Client: The target is a DUF3861 domain-containing protein from Gammaproteobacteria: MPGYRYRIQVEPLSDRHGAPIDKPTLVFETENHDEILKIVEYLQNREDIDFGKDKTAAFAVGLKLFSETMMEHRKHPLFAPLRDAFKEFMINLKKGAPAKDKAKPADE

The starting antibody Fv is: VH: QITLKESGPTLVKPTQTLTLTCTVSGFSLTRLNVHWIRQPPGKALEWLGVIRGLGETIYNAAFMSRLTITKDNSKNQVVLTMNNMDPVDTATYYCARNHPKYQTFAYWGQGTLVTVSS VL: DIQMTQSPSSLSASVGDRVTITCKASQDISDYLAWYQQKPGKAPKLLIYDATNLATGVPDRFSGSGYGTDFTFTISSLQPEDIATYFCQQRGSGPLTFGQGTKLEIK

Predicted structure:
């Protein structure tokens, strides 16, 4: 099934001491069944999500990239300890959504 | 094989604009940064600036009013433009790339001497 | 900007001598210091990174030490091919800055 295609780039800026890092930008392409940029905007506009603009974007992108791999590899033993906890996490994330938009958050 | 090579004029008159091209091979400009560094005769190296893989430029404040660094990723070219050249700008100009592990300049072009005189 | 002060500015030594060059940073740069060799008409060559580590292919007669503001570069037994200018470079903060160099000659 085709999904939304994305190019993800991770450009190193500085180390934990503030010194500039000059390493290759990581570049890869991925598919997602969701429109990630709309999810980023949706979560950034949620009153109960108070992580700040950039941290919310990182949270949303990280969640969608991670969950897509988990969905594609449901039976992989790596995910076994996480399955019930992740399901509960997604339920809790949706509970903060306005009632008329409950289908909007990326679950699964 | 990683290489960098500077090209451009070797003589420039005062007030003219210097344009130098760094042609790279063996790595992608979309992912790695390229620096410009110069060395006046008998003096210390001076860092001029860098263009990052995603296109951000950072200039040494001492030069930023007259310095522009651009690139064309598809041509593997990084271009230094320096306005209003003066005899004190006479130097060998290098482009250089950082080594990802060492975080220092392990890859340098051969350098090109630019003389600024009437 | 961090100033890098190198000494001596030049020195002359015999084959087999131990050579020591120092570099002082105007503020703490931790171990974010490199040493380069530059021969006339050539681009610099990296010798030592992060104050103490030899780059690949560099002979073990070259060494570096120091942390913070005071750094030392040593050639344990000078060879004829070591005629060059040696300089340090910091990457700890601000614009990258270089020492003015030490011109090494062989008697």

How does it sit?

Consultant: The structures and all effects on binding are computed predictions, not measurements. With each chain numbered sequentially, the antibody mainly holds the target loop from E11 to T25. Heavy-chain N33, H35, N98 and Q103 surround target D22 with hydrogen bonds, and heavy-chain R31 pairs backbones with target T25. Heavy-chain R52 forms a salt bridge with target E11.

Client: Light-chain Y32 hydrogen-bonds to target D15 and rests against A19. What does Y32L do?

Consultant: It is predicted to be damaging, and no reliable pose emerges. Leucine cannot donate that hydrogen bond, which may be why.

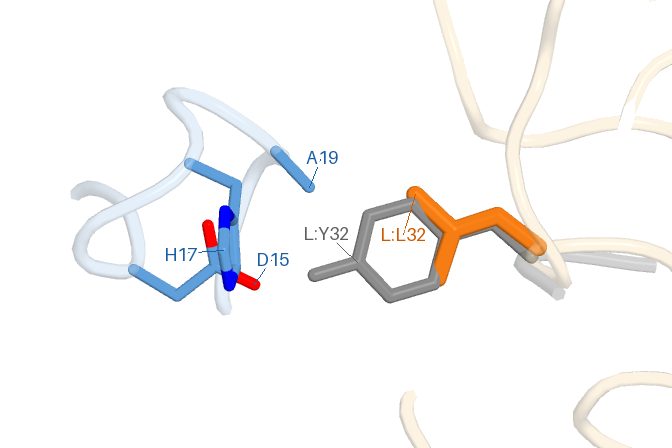
Light-chain Y32L is overlaid on the starting pose near target D15, H17 and A19, with the old side chain gray, the new one orange and target residues blue. These views use one predicted model apiece and draw its polar contacts as dashes; the description keeps to bonds found in a majority of the models.

Client: And light-chain Y32Q, replacing the same tyrosine?

Consultant: Predicted binding is reduced, again with an uncertain pose. Glutamine can donate hydrogen bonds, so tyrosine's reach and rigid ring probably matter too.

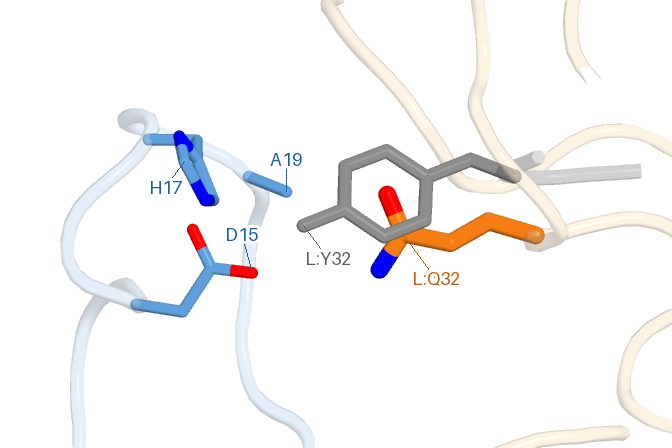
Light-chain Y32Q is shown with target D15, H17 and A19.

Client: Light-chain G94 has no lasting target contact. What about G94Y?

Consultant: The modelled interface improves greatly, and this variant becomes the running best. The tyrosine lies against target P20, and aromatic rings pair well with proline, which likely explains the gain. Heavy-chain R52 meanwhile touches target L13 and loses its salt bridge to E11.

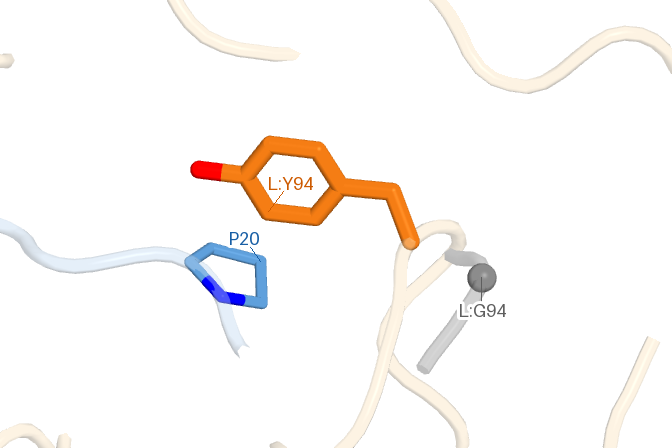
Light-chain G94Y is shown with target P20.

Client: Heavy-chain Q103 touches target I21 and D22 and bonds to the D22 backbone. What if Q103N comes with light-chain Y94E, at the contact with target P20?

Consultant: The pair is predicted to bind worse. Asparagine keeps the backbone bond but no longer reaches target I21, while glutamate still meets P20, offering charge instead of a ring. Either mutation could be responsible.

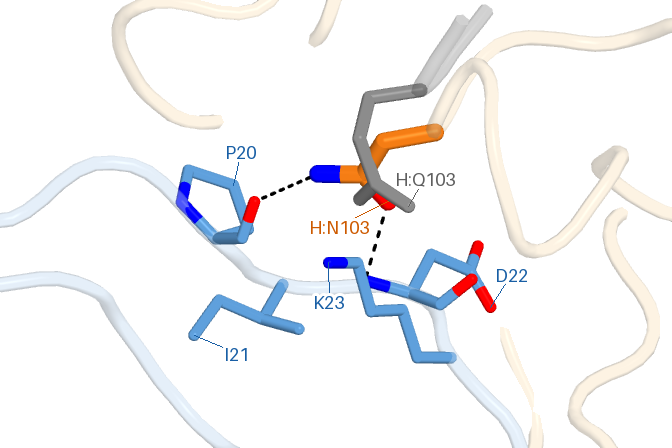
Heavy-chain Q103N is shown with target P20, I21, D22 and K23.

Client: Heavy-chain L54 touches target Q9 and E11, and its backbone bonds to E11. How does heavy-chain L54H/Q103Y fare, also replacing that glutamine?

Consultant: It is predicted to be strongly deleterious. There is no dependable pose to inspect. The rings may fit poorly where flexible side chains sat, but their effects cannot be separated.

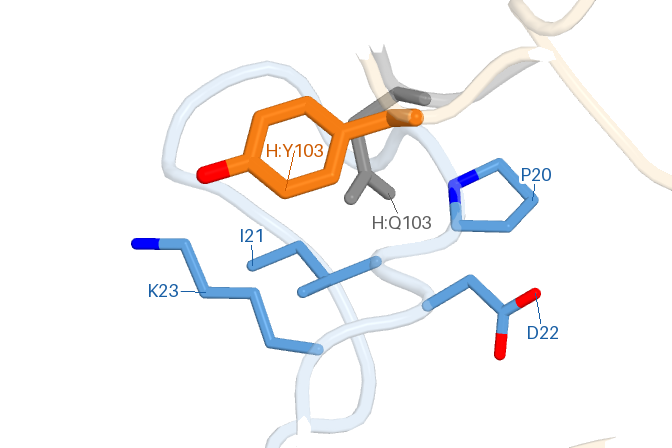
Heavy-chain Q103Y is shown with target P20, I21, D22 and K23.

Client: Heavy-chain N33 touches and hydrogen-bonds to target D22. What happens with N33L?

Consultant: The modelled interface deteriorates. Leucine still touches target D22 but cannot bond to it, probably leaving the carboxylate short of a partner. Target E11 regains its salt bridge with heavy-chain R52 but loses its bond to the heavy-chain L54 backbone.

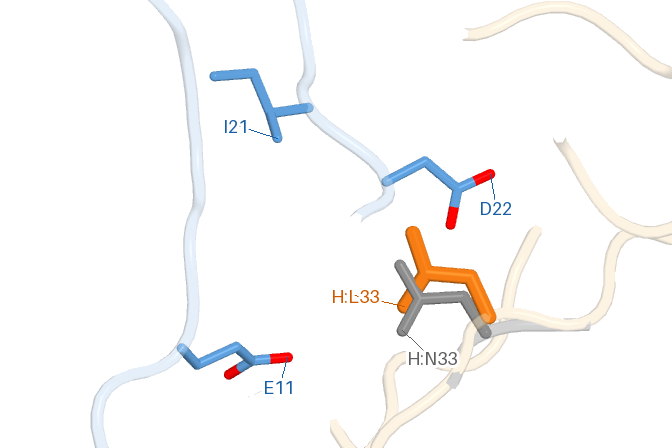
Heavy-chain N33L is shown with target E11, I21 and D22.

Client: Light-chain S30 makes no consistent contact. What about S30R?

Consultant: It is predicted to be advantageous and joins light-chain G94Y in the running best. Arginine lies against target H17 and hydrogen-bonds to it, apparently spanning a gap that serine cannot.

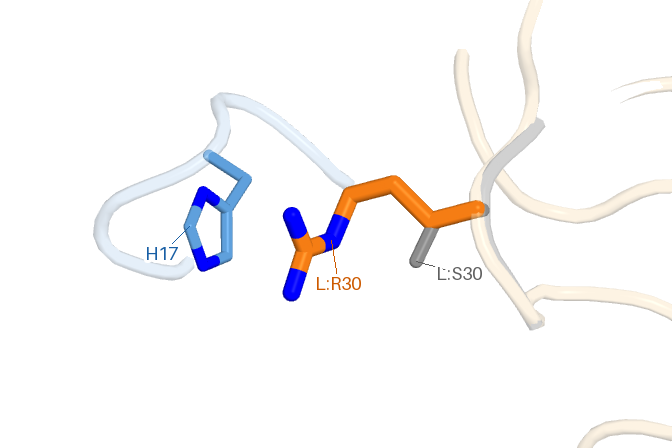
Light-chain S30R is shown with target H17.

Client: What does light-chain Y32G do, removing the side chain that meets target D15 and A19?

Consultant: Predicted binding is reduced. Glycine makes no stable contact. Light-chain R30 forms a salt bridge with target D15, and heavy-chain Q103 trades target I21 for K23, but this seemingly cannot replace the tyrosine.

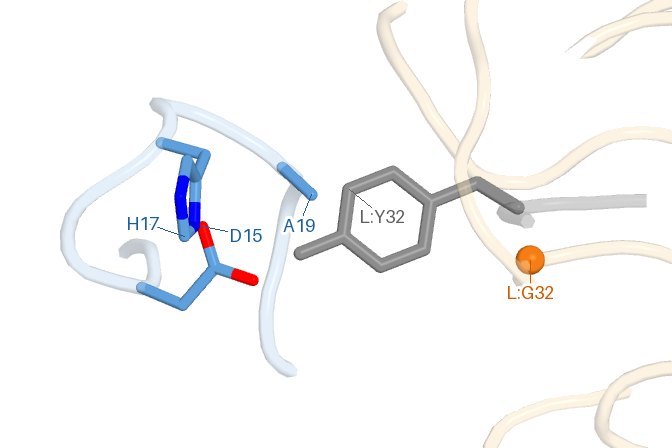
Light-chain Y32G is shown with target D15, H17 and A19.

Client: Heavy-chain P100 rests on target P24. And P100M?

Consultant: It is predicted to be neutral, so proline stays. Methionine also covers target P24, suggesting that either nonpolar side chain serves. Extra contacts elsewhere, with target H17, P24 and T25, bring no clear gain.

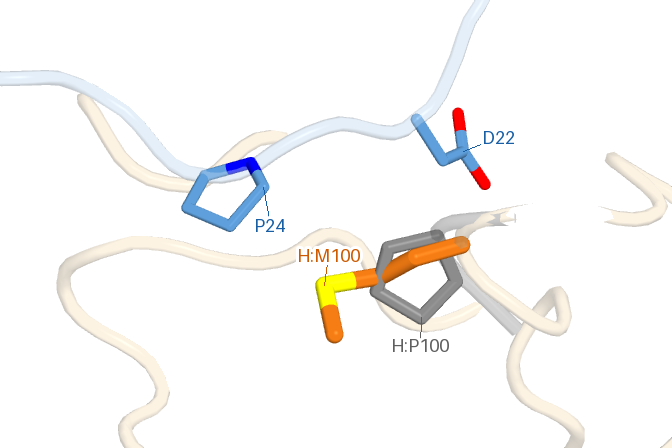
Heavy-chain P100M is shown with target D22 and P24.

Client: Light-chain G92 only grazes target G18, A19 and P20. What about G92L?

Consultant: Predicted binding is essentially unchanged, and glycine is kept. Leucine merely brushes those residues and target H17, which light-chain Y32 now also touches. The added bulk probably buries little surface.

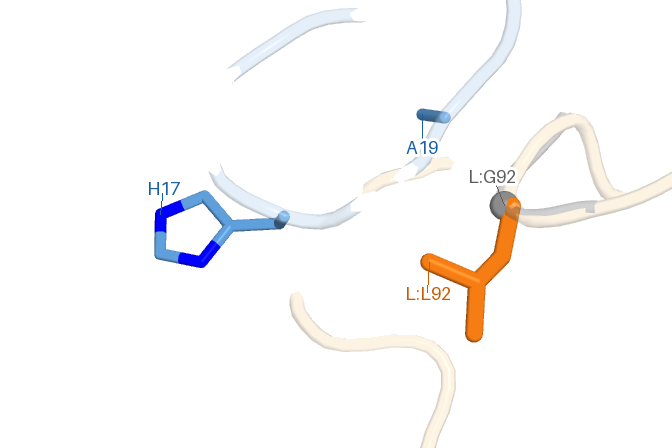
Light-chain G92L is shown with target H17 and A19.

Client: Heavy-chain L54 meets target E11 through packing and a backbone bond. How does L54I compare?

Consultant: It is predicted to bind worse. The packing remains but the bond goes, and heavy-chain R52 swaps its contact with target L13 for the E11 salt bridge. Branching nearer the backbone may shift this antibody loop.

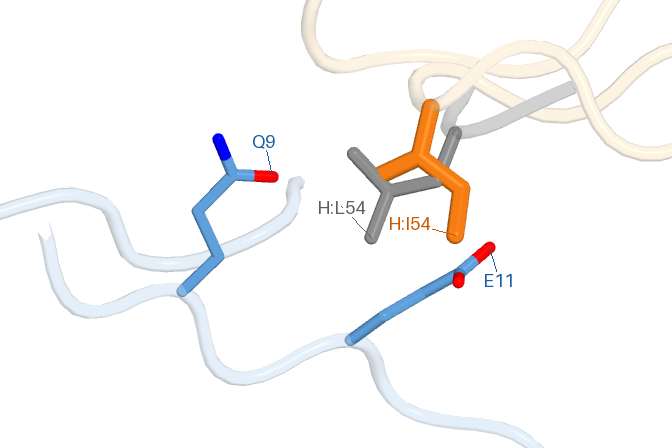
Heavy-chain L54I is shown with target Q9 and E11.

Client: Heavy-chain G53 scarcely reaches target E11, while heavy-chain N98 touches and bonds to target D22. What does G53S/N98I do?

Consultant: The pair is predicted to be beneficial, and both enter the running best. Serine hydrogen-bonds to target E11 and T25. Isoleucine stays against target D22 without a bond, and the heavy-chain L54 backbone bond disappears. Serine's bonds may outweigh those losses, but neither mutation is seen alone.

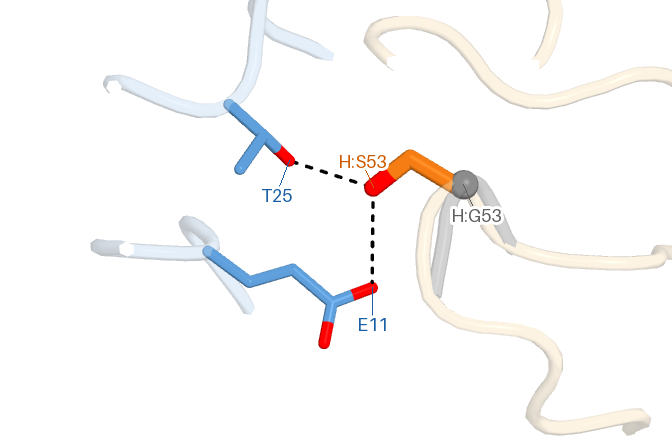
Heavy-chain G53S is shown with target E11 and T25.

Client: Heavy-chain H35 bonds to target D22, and heavy-chain R52 lies against target E11 and L13. What about H35S/R52Y?

Consultant: That variant is predicted to be damaging. Tyrosine preserves the packing, and heavy-chain S53 and L54 gain backbone bonds to target E11, but the new serine falls short of D22. Losing histidine's bond is a plausible cause, though removing arginine's charge could contribute.

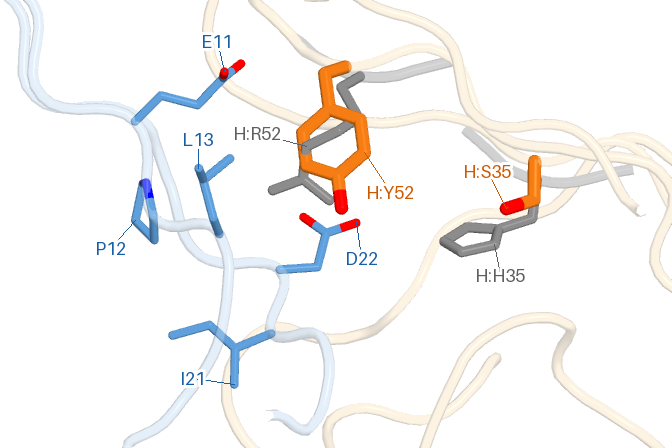
Heavy-chain H35S/R52Y is shown with target E11, P12, L13, I21 and D22.

Client: Heavy-chain K101 has no persistent target contact. What does K101D change?

Consultant: The charge reversal is predicted to be tolerated, without a gain, so lysine stays. Aspartate does not engage the target either, which probably explains the indifference.

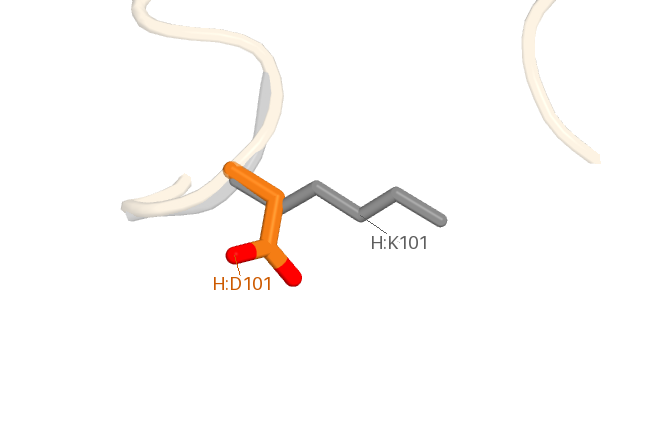
Heavy-chain K101D is shown with no target residue near enough to draw.

Client: Heavy-chain L32 sits against target K23 and P24. And L32F?

Consultant: It is predicted to be neutral and is not carried forward. Phenylalanine retains only target P24, suggesting that the K23 contact matters little here.

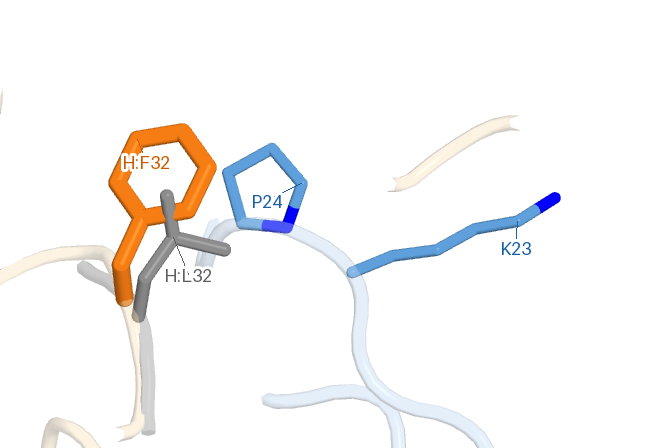
Heavy-chain L32F is shown with target K23 and P24.

Client: Which design is best overall?

Consultant: The one with heavy-chain G53S/N98I and light-chain S30R/G94Y. It is predicted to bind far better than the start, with a confidently modelled interface: VH: QITLKESGPTLVKPTQTLTLTCTVSGFSLTRLNVHWIRQPPGKALEWLGVIRSLGETIYNAAFMSRLTITKDNSKNQVVLTMNNMDPVDTATYYCARIHPKYQTFAYWGQGTLVTVSS VL: DIQMTQSPSSLSASVGDRVTITCKASQDIRDYLAWYQQKPGKAPKLLIYDATNLATGVPDRFSGSGYGTDFTFTISSLQPEDIATYFCQQRGSYPLTFGQGTKLEIK

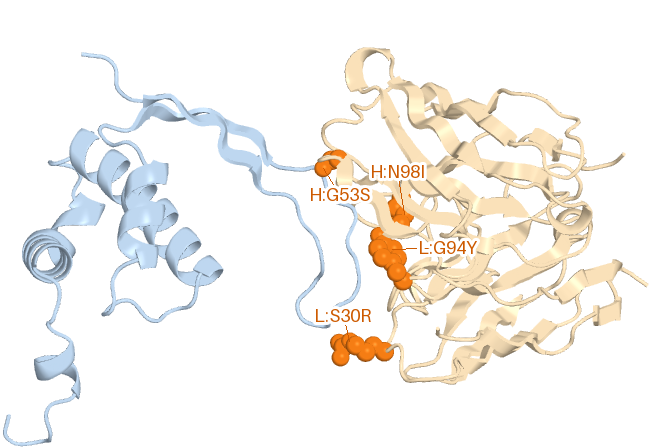
The final complex shows the target in pale blue, the antibody in pale orange and side chains differing from the start as orange spheres.

Client: What does this target want from a binder?

Consultant: The predictions favor hydrogen-bond donors around target D22, from heavy-chain N33, H35 and Q103, with nonpolar cover for target P24 from heavy-chain positions 32 and 100. Near target E11 they favor heavy-chain R52, L54 and a small polar S53, the last assessed only alongside heavy-chain I98. On the light chain they favor Y32 for target D15 and A19, a long donor at position 30 for target H17, and an aromatic ring at position 94 for target P20.

They argue against replacing light-chain Y32, putting leucine at heavy-chain 33 or putting isoleucine at heavy-chain 54. Less certainly, since the evidence comes from paired mutations, they discourage shortening heavy-chain H35 or resizing heavy-chain Q103.